# A minibinder interface on histidine–tRNA ligase

The target, from a protostome histidine–tRNA ligase: MEAKLHIEQMQVRTTETQVFIASAQKNLLQERMKLCGKLWDEGFKVEMAYKANPKLLTQLQYCEDRLIPLVLIVGERELQEGVVKLRNVKTREEQDVPLTELVPTLRSVLTSI

The starting minibinder, 79 residues long: NRLLRERIEDVEEMFKYFKEELKKVQDKDLEKMYRDIKRDFKEAVRKNANDPKKLMSELYEIKRKFNILARKIYKKKNQ

Here is the predicted structure of the unmutated complex.
Amino acid sequence: MEAKLHIEQMQVRTTETQVFIASAQKNLLQERMKLCGKLWDEGFKVEMAYKANPKLLTQLQYCEDRLIPLVLIVGERELQEGVVKLRNVKTREEQDVPLTELVPTLRSVLTSI
Amino acid sequence: NRLLRERIEDVEEMFKYFKEELKKVQDKDLEKMYRDIKRDFKEAVRKNANDPKKLMSELYEIKRKFNILARKIYKKKNQ
């Protein structure tokens, strides 16, 4: 019993998160969960904050501290335009990615880093 | 300090959120995972009250376990 729990804890301890889903505005928890579930279905290791209204800078600092490579930023403009903002945590470069191209884009970026 | 308090609050919000999600799925194995994470959190806070760096490291481990639970709950809901 204890050995099995320890093994599970060891799996959790790896910095496996590939993508963090952040919000730039309030009241986007359901939108973040929807995107998170989509990426889980596609096999990505994804994190998000479960607070209703997390601060963007706090979310970005968490990703820098945990060496999470990519952040997807959701906001009202992005939702209206059908895009998400992809941020490279190391370089801080940002780009809009259409939701229809998100999965191939993430696979390409994660393979190259 | 403020960062440590924020990480504790993050974990407490995850407990609150997933307690309600678990009522919806009624899965004994997932409920056990939740209880084990809660036990581990309480122990981490108690054991490391005077060691902020170690407590922070343990809180990150708690969040990782929650991320696993979160994905499993999602999969259960979407079968």

Binder helix 1 began against target L29, Y50 and K51. Helix 3 ran from target Y62 and R66, past E47, to G37, W40 and D41. All structures and outcomes here were computed, and none was confirmed by experiment.

Each candidate added mutations to the running best, initially the starting design. Mutations always refer to the binder, and the residues they contact belong to the target.

## The helix 1 tip and the surface around target Y50

The first candidate carried L3Q/D40N. Binder L3 had grazed target D65, while D40, on helix 2, had no stable partner. The candidate outperformed the start in silico and became the running best. Neither position gained contacts, but binder E9 formed a salt bridge with target K51, and binder Y17 reached target M33. Any benefit was probably indirect.

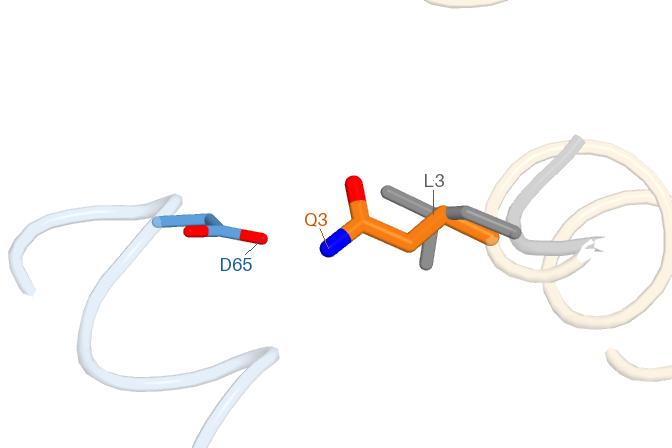
L3Q beside target D65, with the old side chain gray, the new one orange and the target blue. Only one of the repeated predictions is pictured each time, with dashes for its possible hydrogen bonds; the text goes by what most predictions agree on, which may be fewer bonds.

M14Q/N67T/A70V altered both contacting helices. M14 had rested on target Y50, N67 had hydrogen-bonded to E47, and A70 had brushed W40 and Y50. Predicted binding was weaker. The binder sat differently, with Q14 still on target Y50, T67 against M33, W40 and M48, and V70 against L29 and Y50. The new branched side chains may have fitted the original arrangement poorly.

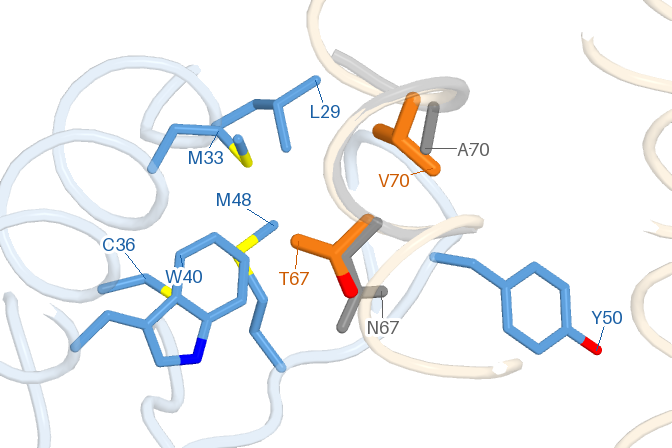
N67T/A70V near target L29, M33, W40, M48 and Y50, with the old binder overlaid.

In F18M/R64Q/Y74W, F18 had touched target Y50 and R64 had no lasting partner. Y74 had lain against W40, hydrogen-bonding to D41 and the G37 backbone. This set was expected to hurt. W74 preserved those bonds and Q64 reached target T15, but M18 left Y50 and binder N67 left E47. Either loss could have mattered.

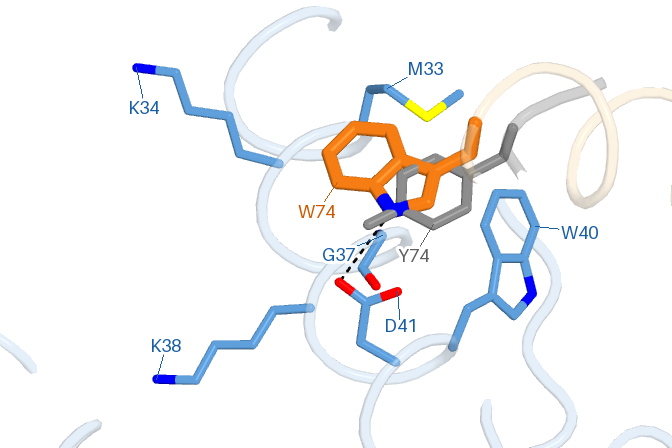
Y74W among target M33, G37, W40 and D41.

## The target helix bearing T58 and Y62

E6L/K63I replaced a helix 1 glutamate that skimmed target T58 and a helix 3 lysine that paired with E47 and leaned on Y62. Predicted binding was stronger, and both mutations were kept. L6 settled against T58, I63 made only light contact, and binder D10 gained a salt bridge to target K51. Leucine plausibly suited the threonine methyl group, and the old bridge to E47 appeared dispensable.

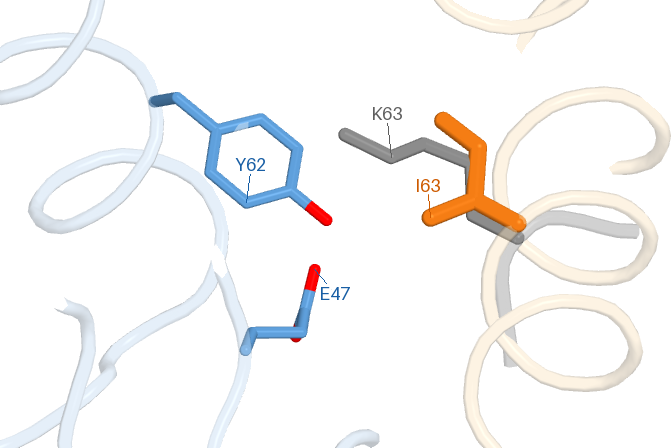
K63I beside target E47 and Y62.

Next came Q3Y/I63W. Q3 had lightly touched target Q61 and D65, as I63 had E47 and Y62. The candidate underperformed badly in silico. In a different pose, Y3 met target T14 and L67, and W63 met E47. The larger rings may not have fitted the earlier arrangement.

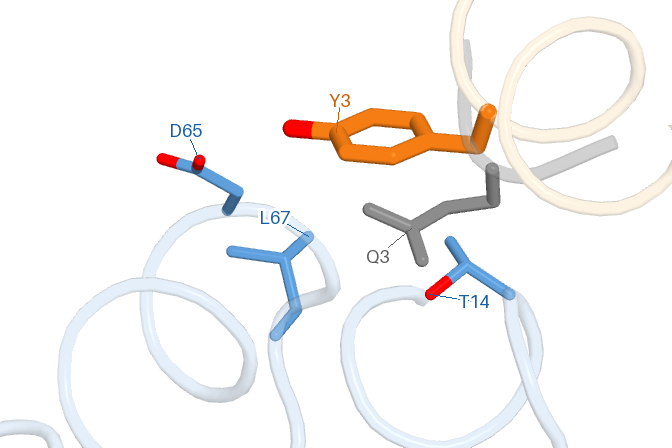
Q3Y with target T14, D65 and L67, the old binder superimposed.

Q3L/R7Y/R64H changed the same glutamine, an arginine resting on target Y62, and a helix 3 arginine without a steady contact. It was expected to be a stronger binder and became the running best. As the pose shifted, L3 met target L57, Y7 hydrogen-bonded to the backbone at T58 and Y62, and H64 bonded to E47. Binder D10 also bonded to target T58. Removing positive charge near target R66 may have helped, though no single mutation could be credited.

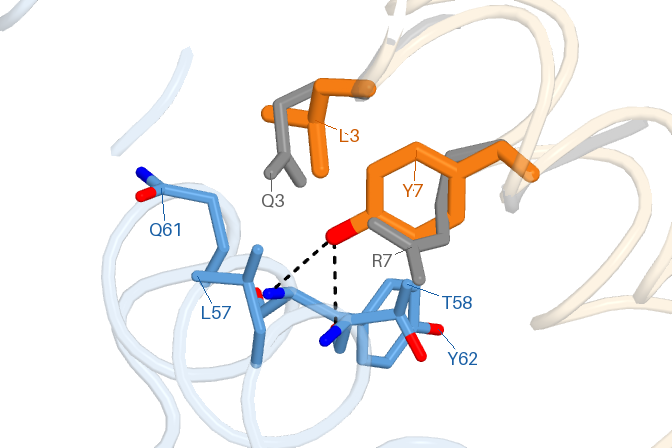
R7Y/Q3L along target L57, T58, Q61 and Y62, with the old binder overlaid.

Y7R/R71V exchanged that backbone-bonding tyrosine and a helix 3 arginine lying on target W40. Predicted binding was essentially unchanged, so the running best stood. In another pose, V71 touched target M33, while R7 bonded to T17 and Y62 and formed a salt bridge with E47. These gains may have offset the lost contacts and the repulsion from nearby target R66.

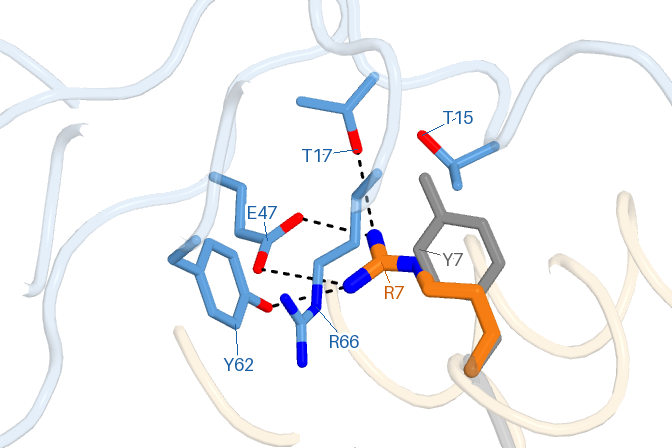
Y7R among target T17, E47, Y62 and R66, with the old binder overlaid.

Before L6D/M14V/Y60V, L6 had contacted target K55 and T58, and M14 had covered A49 and Y50. Y60, on helix 3, had lain across Y62 and R66 while bonding to D65. Predicted binding was far weaker, and the binder could not be placed reliably. Shrinking or charging side chains at three separate patches probably removed too much packing.

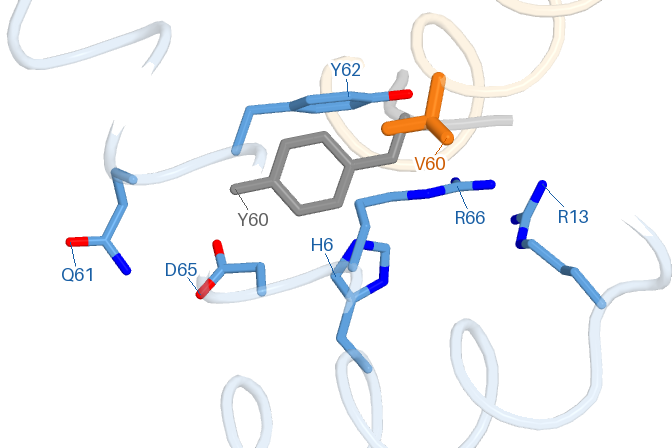
Y60V near target Y62, D65 and R66.

## The target strand at E47 and its flanking patches

N67Y/R71Y/Y74L ran along helix 3. N67 had touched target E47 and bonded to the M48 backbone, R71 had covered W40, and Y74 had engaged G37, W40 and D41. The candidate underperformed in silico. In a rearranged complex, Y67 retained the backbone bond, but Y71 moved to target M33 and L74 to L29 and Q30. Leaving the W40 patch was a likely cost.

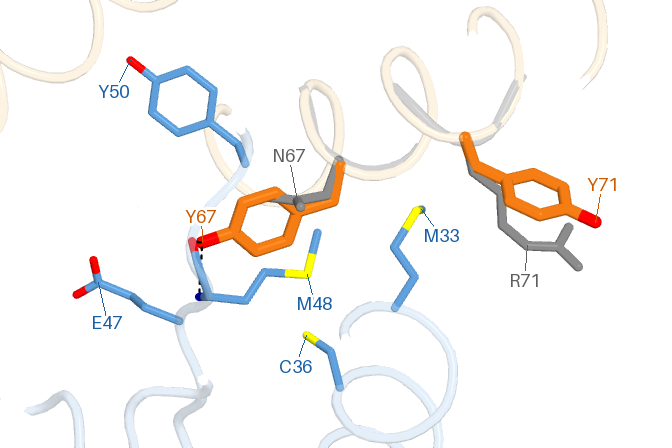
N67Y/R71Y near target M33, E47, M48 and Y50, with the old binder overlaid.

D10M/Y17G altered helix 1, where D10 had linked target K51 and T58, and Y17 had covered L29, M33 and Y50. The pair was expected to hurt greatly. The binder shifted, M10 met target Y62, and G17 scarcely reached Y50. Methionine cannot form a salt bridge, and glycine both removes packing surface and destabilizes helices, so either could have been responsible.

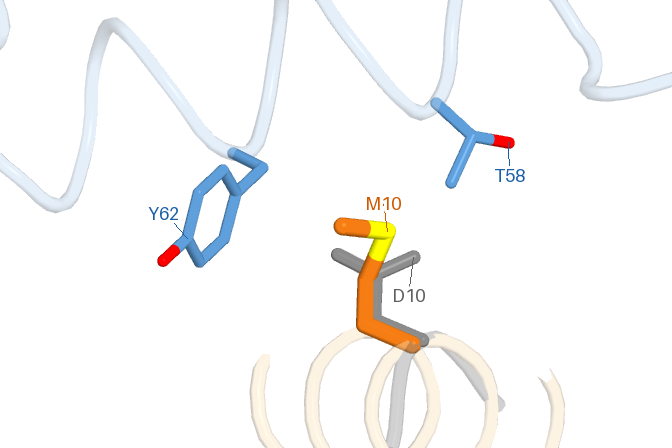
D10M with target T58 and Y62, the old binder superimposed.

Y7F/H64R/A70G replaced the tyrosine bonded to the target backbone, the histidine bonded to E47, and an alanine against Y50. It was expected to be a weaker binder. F7 touched target T58, Q61 and Y62 without hydrogen bonds, R64 approached the positive R66, and G70 only brushed W40 and Y50. Lost bonds, repulsion and thinner packing were all plausible causes.

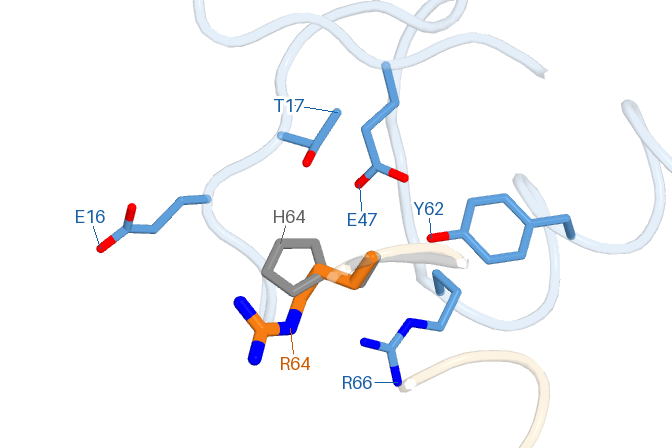
H64R near target E47, Y62 and R66.

N67Y/R71Y again changed the residues on target E47, M48 and W40, this time retaining binder Y74. Predicted binding fell below that of the running best. The pose changed, with Y67 spread over target C36, W40, E47, M48 and Y50, and Y71 on M33. Thus the pair was unfavorable even without Y74L, perhaps because its bulk displaced helix 3.

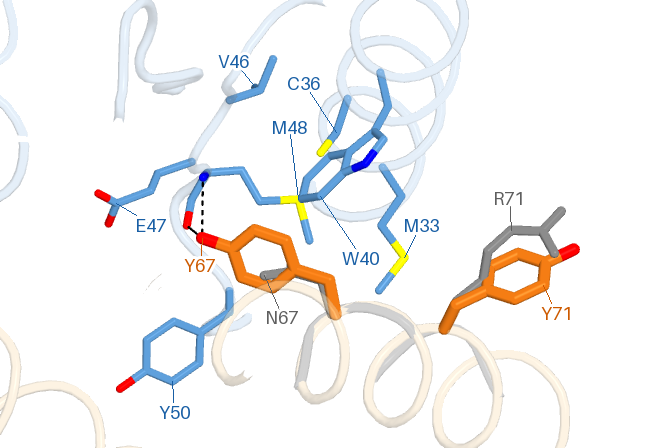
N67Y/R71Y among target M33, W40, E47 and M48, with the old binder overlaid.

## Contacts along binder helices 1 and 3

L3V/Y17G shortened the leucine on target L57 and removed the ring over L29, M33 and Y50. The candidate underperformed by a wide margin in silico. Neither new residue held a contact, and binder L6 and D10 both lost target T58. A second large loss involving Y17G suggested that the ring mattered, although that mutation was never tested alone.

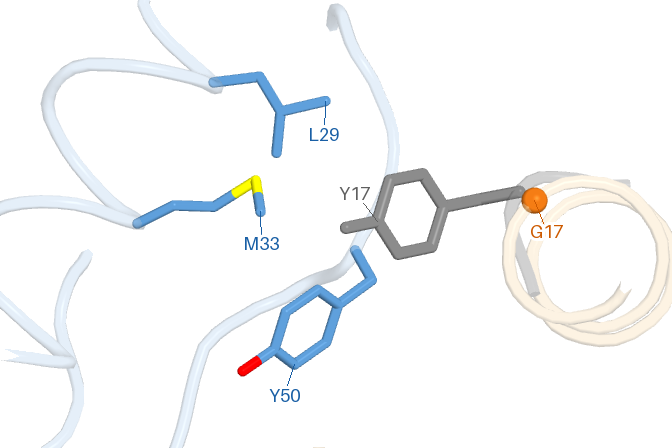
Y17G facing target L29, M33 and Y50.

L6M/K53Q changed the leucine against target K55 and T58 and a helix 3 lysine with no regular partner. It performed about equally in silico and was not kept. M6 made the same contacts and Q53 remained unengaged, suggesting that either nonpolar side chain could serve at position 6.

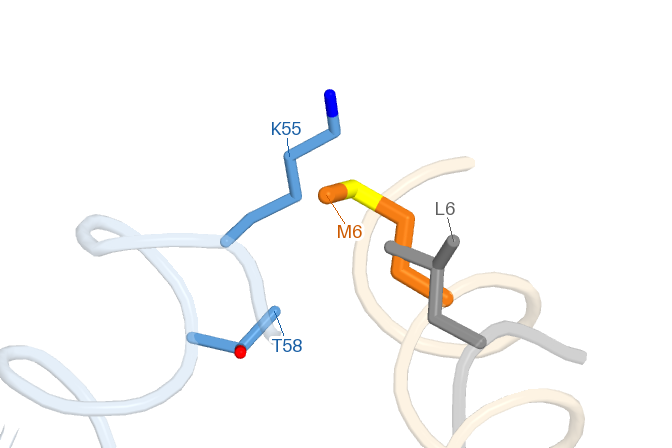
L6M beside target K55 and T58.

Y7T/N67F replaced two residues bonded to the target backbone, Y7 at T58 and Y62, and N67 at M48. Predicted binding was much weaker. T7 had no stable contact, while F67 lay against target W40, V46 and E47 without the bond. Threonine was probably too short, and a phenyl ring could not reproduce the amide's hydrogen bonding.

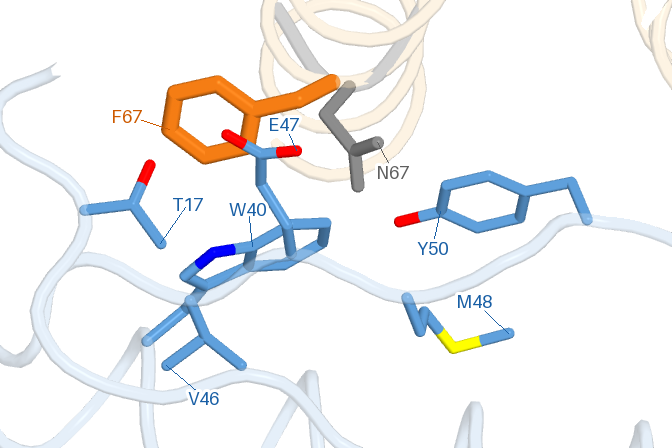
N67F among target W40, V46, E47 and M48.

In L3S/Y7W/Y60E, L3 had touched target L57, Y7 had engaged T58 and Y62, and Y60 had spanned Y62, D65 and R66. This was expected to be a far weaker binder. No dependable pose emerged, so contacts could not explain the result. Putting glutamate near the acidic target D65 was one possible liability.

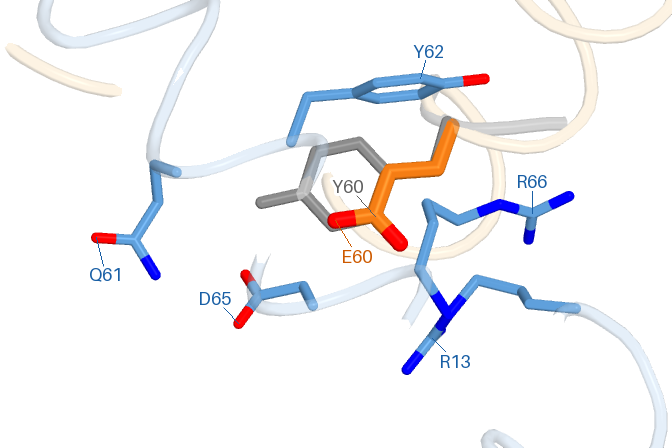
Y60E near target Y62, D65 and R66, with the variant placed on the earlier pose.

Y60Q/N67Y/A70Y replaced the ring on target Y62, D65 and R66, the amide bonded to M48, and the methyl against Y50. It underperformed severely in silico, and its placement was uncertain. Losing one ring while crowding two into the central interface may have prevented helix 3 from seating.

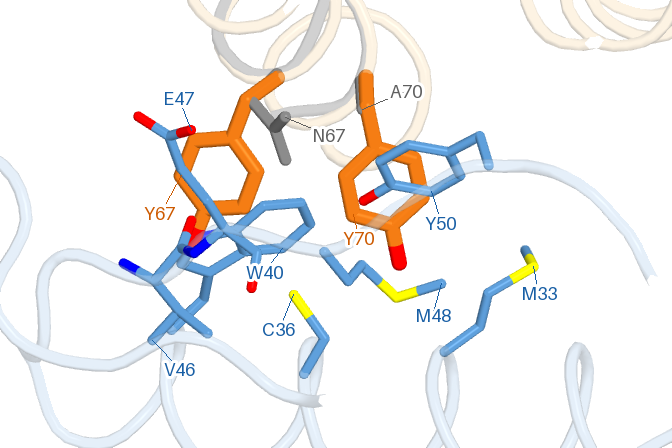
N67Y/A70Y near target W40, E47, M48 and Y50, with the variant placed on the earlier pose.

Y17L/Y60I substituted aliphatic side chains for the tyrosines over target L29, M33 and Y50 and over Y62, D65 and R66. The pair was expected to hurt. L17 only skimmed L29 and Y50, while I60 kept its neighbors but lost the D65 hydrogen bond. Hydrophobicity alone apparently could not replace tyrosine's reach and hydroxyl.

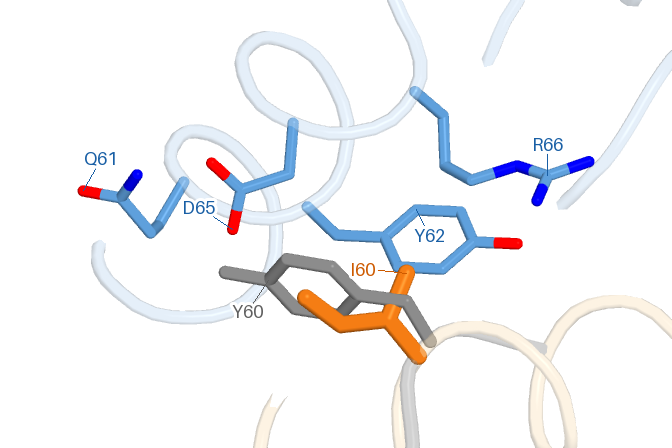
Y60I beside target Q61, Y62, D65 and R66.

F18L/N67Y changed the ring touching target Y50 and the asparagine at E47 and M48. Predicted binding weakened sharply. The binder reoriented, L18 lost contact, and Y67 kept the M48 bond while also meeting target W40 and Y50. Every candidate with a ring at position 67 had underperformed, consistent with limited room there, though each carried other mutations.

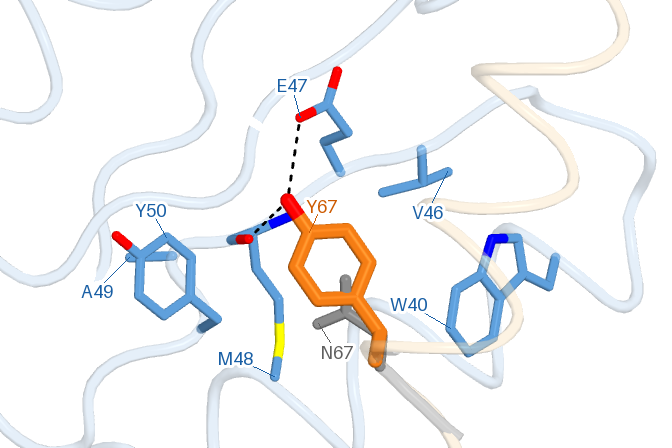
N67Y among target W40, E47, M48 and Y50, with the old binder overlaid.

## The whole interface

The best design overall came from the Q3L/R7Y/R64H candidate. With position 3 restored to leucine, it differed from the start by E6L/R7Y/D40N/K63I/R64H. It far outperformed the start in silico, and its interface was predicted with confidence.

Its sequence: NRLLRLYIEDVEEMFKYFKEELKKVQDKDLEKMYRDIKRNFKEAVRKNANDPKKLMSELYEIIHKFNILARKIYKKKNQ

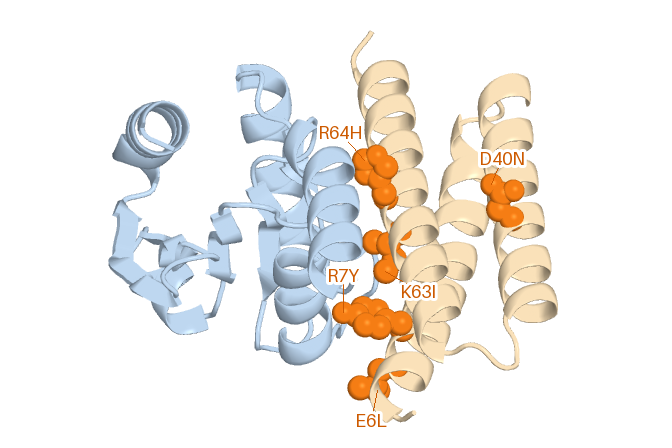
The final complex, with the target pale blue, the binder pale orange and side chains differing from the start as orange spheres.

Because mutations came in groups, preferences at single positions remained inferences. On binder helix 1, the predictions favored leucine or methionine at 6 against target K55 and T58, and aspartate at 10 for K51 and T58. Tyrosine at 7 offered backbone hydrogen bonds, although a candidate with arginine did as well in another pose. Binder M14, Y17 and F18 supplied large side chains around target Y50.

On helix 3, they favored tyrosines at 60 and 74, each combining packing with a hydrogen bond to a target aspartate, D65 and D41 respectively. Between them, histidine at 64 suited target E47, a compact asparagine at 67 suited the M48 backbone, and alanine at 70 fitted against Y50. The predictions argued against removing the rings at 17, 18 or 60 and against adding bulk at 67 or 70, even where a larger side chain touched more of the target.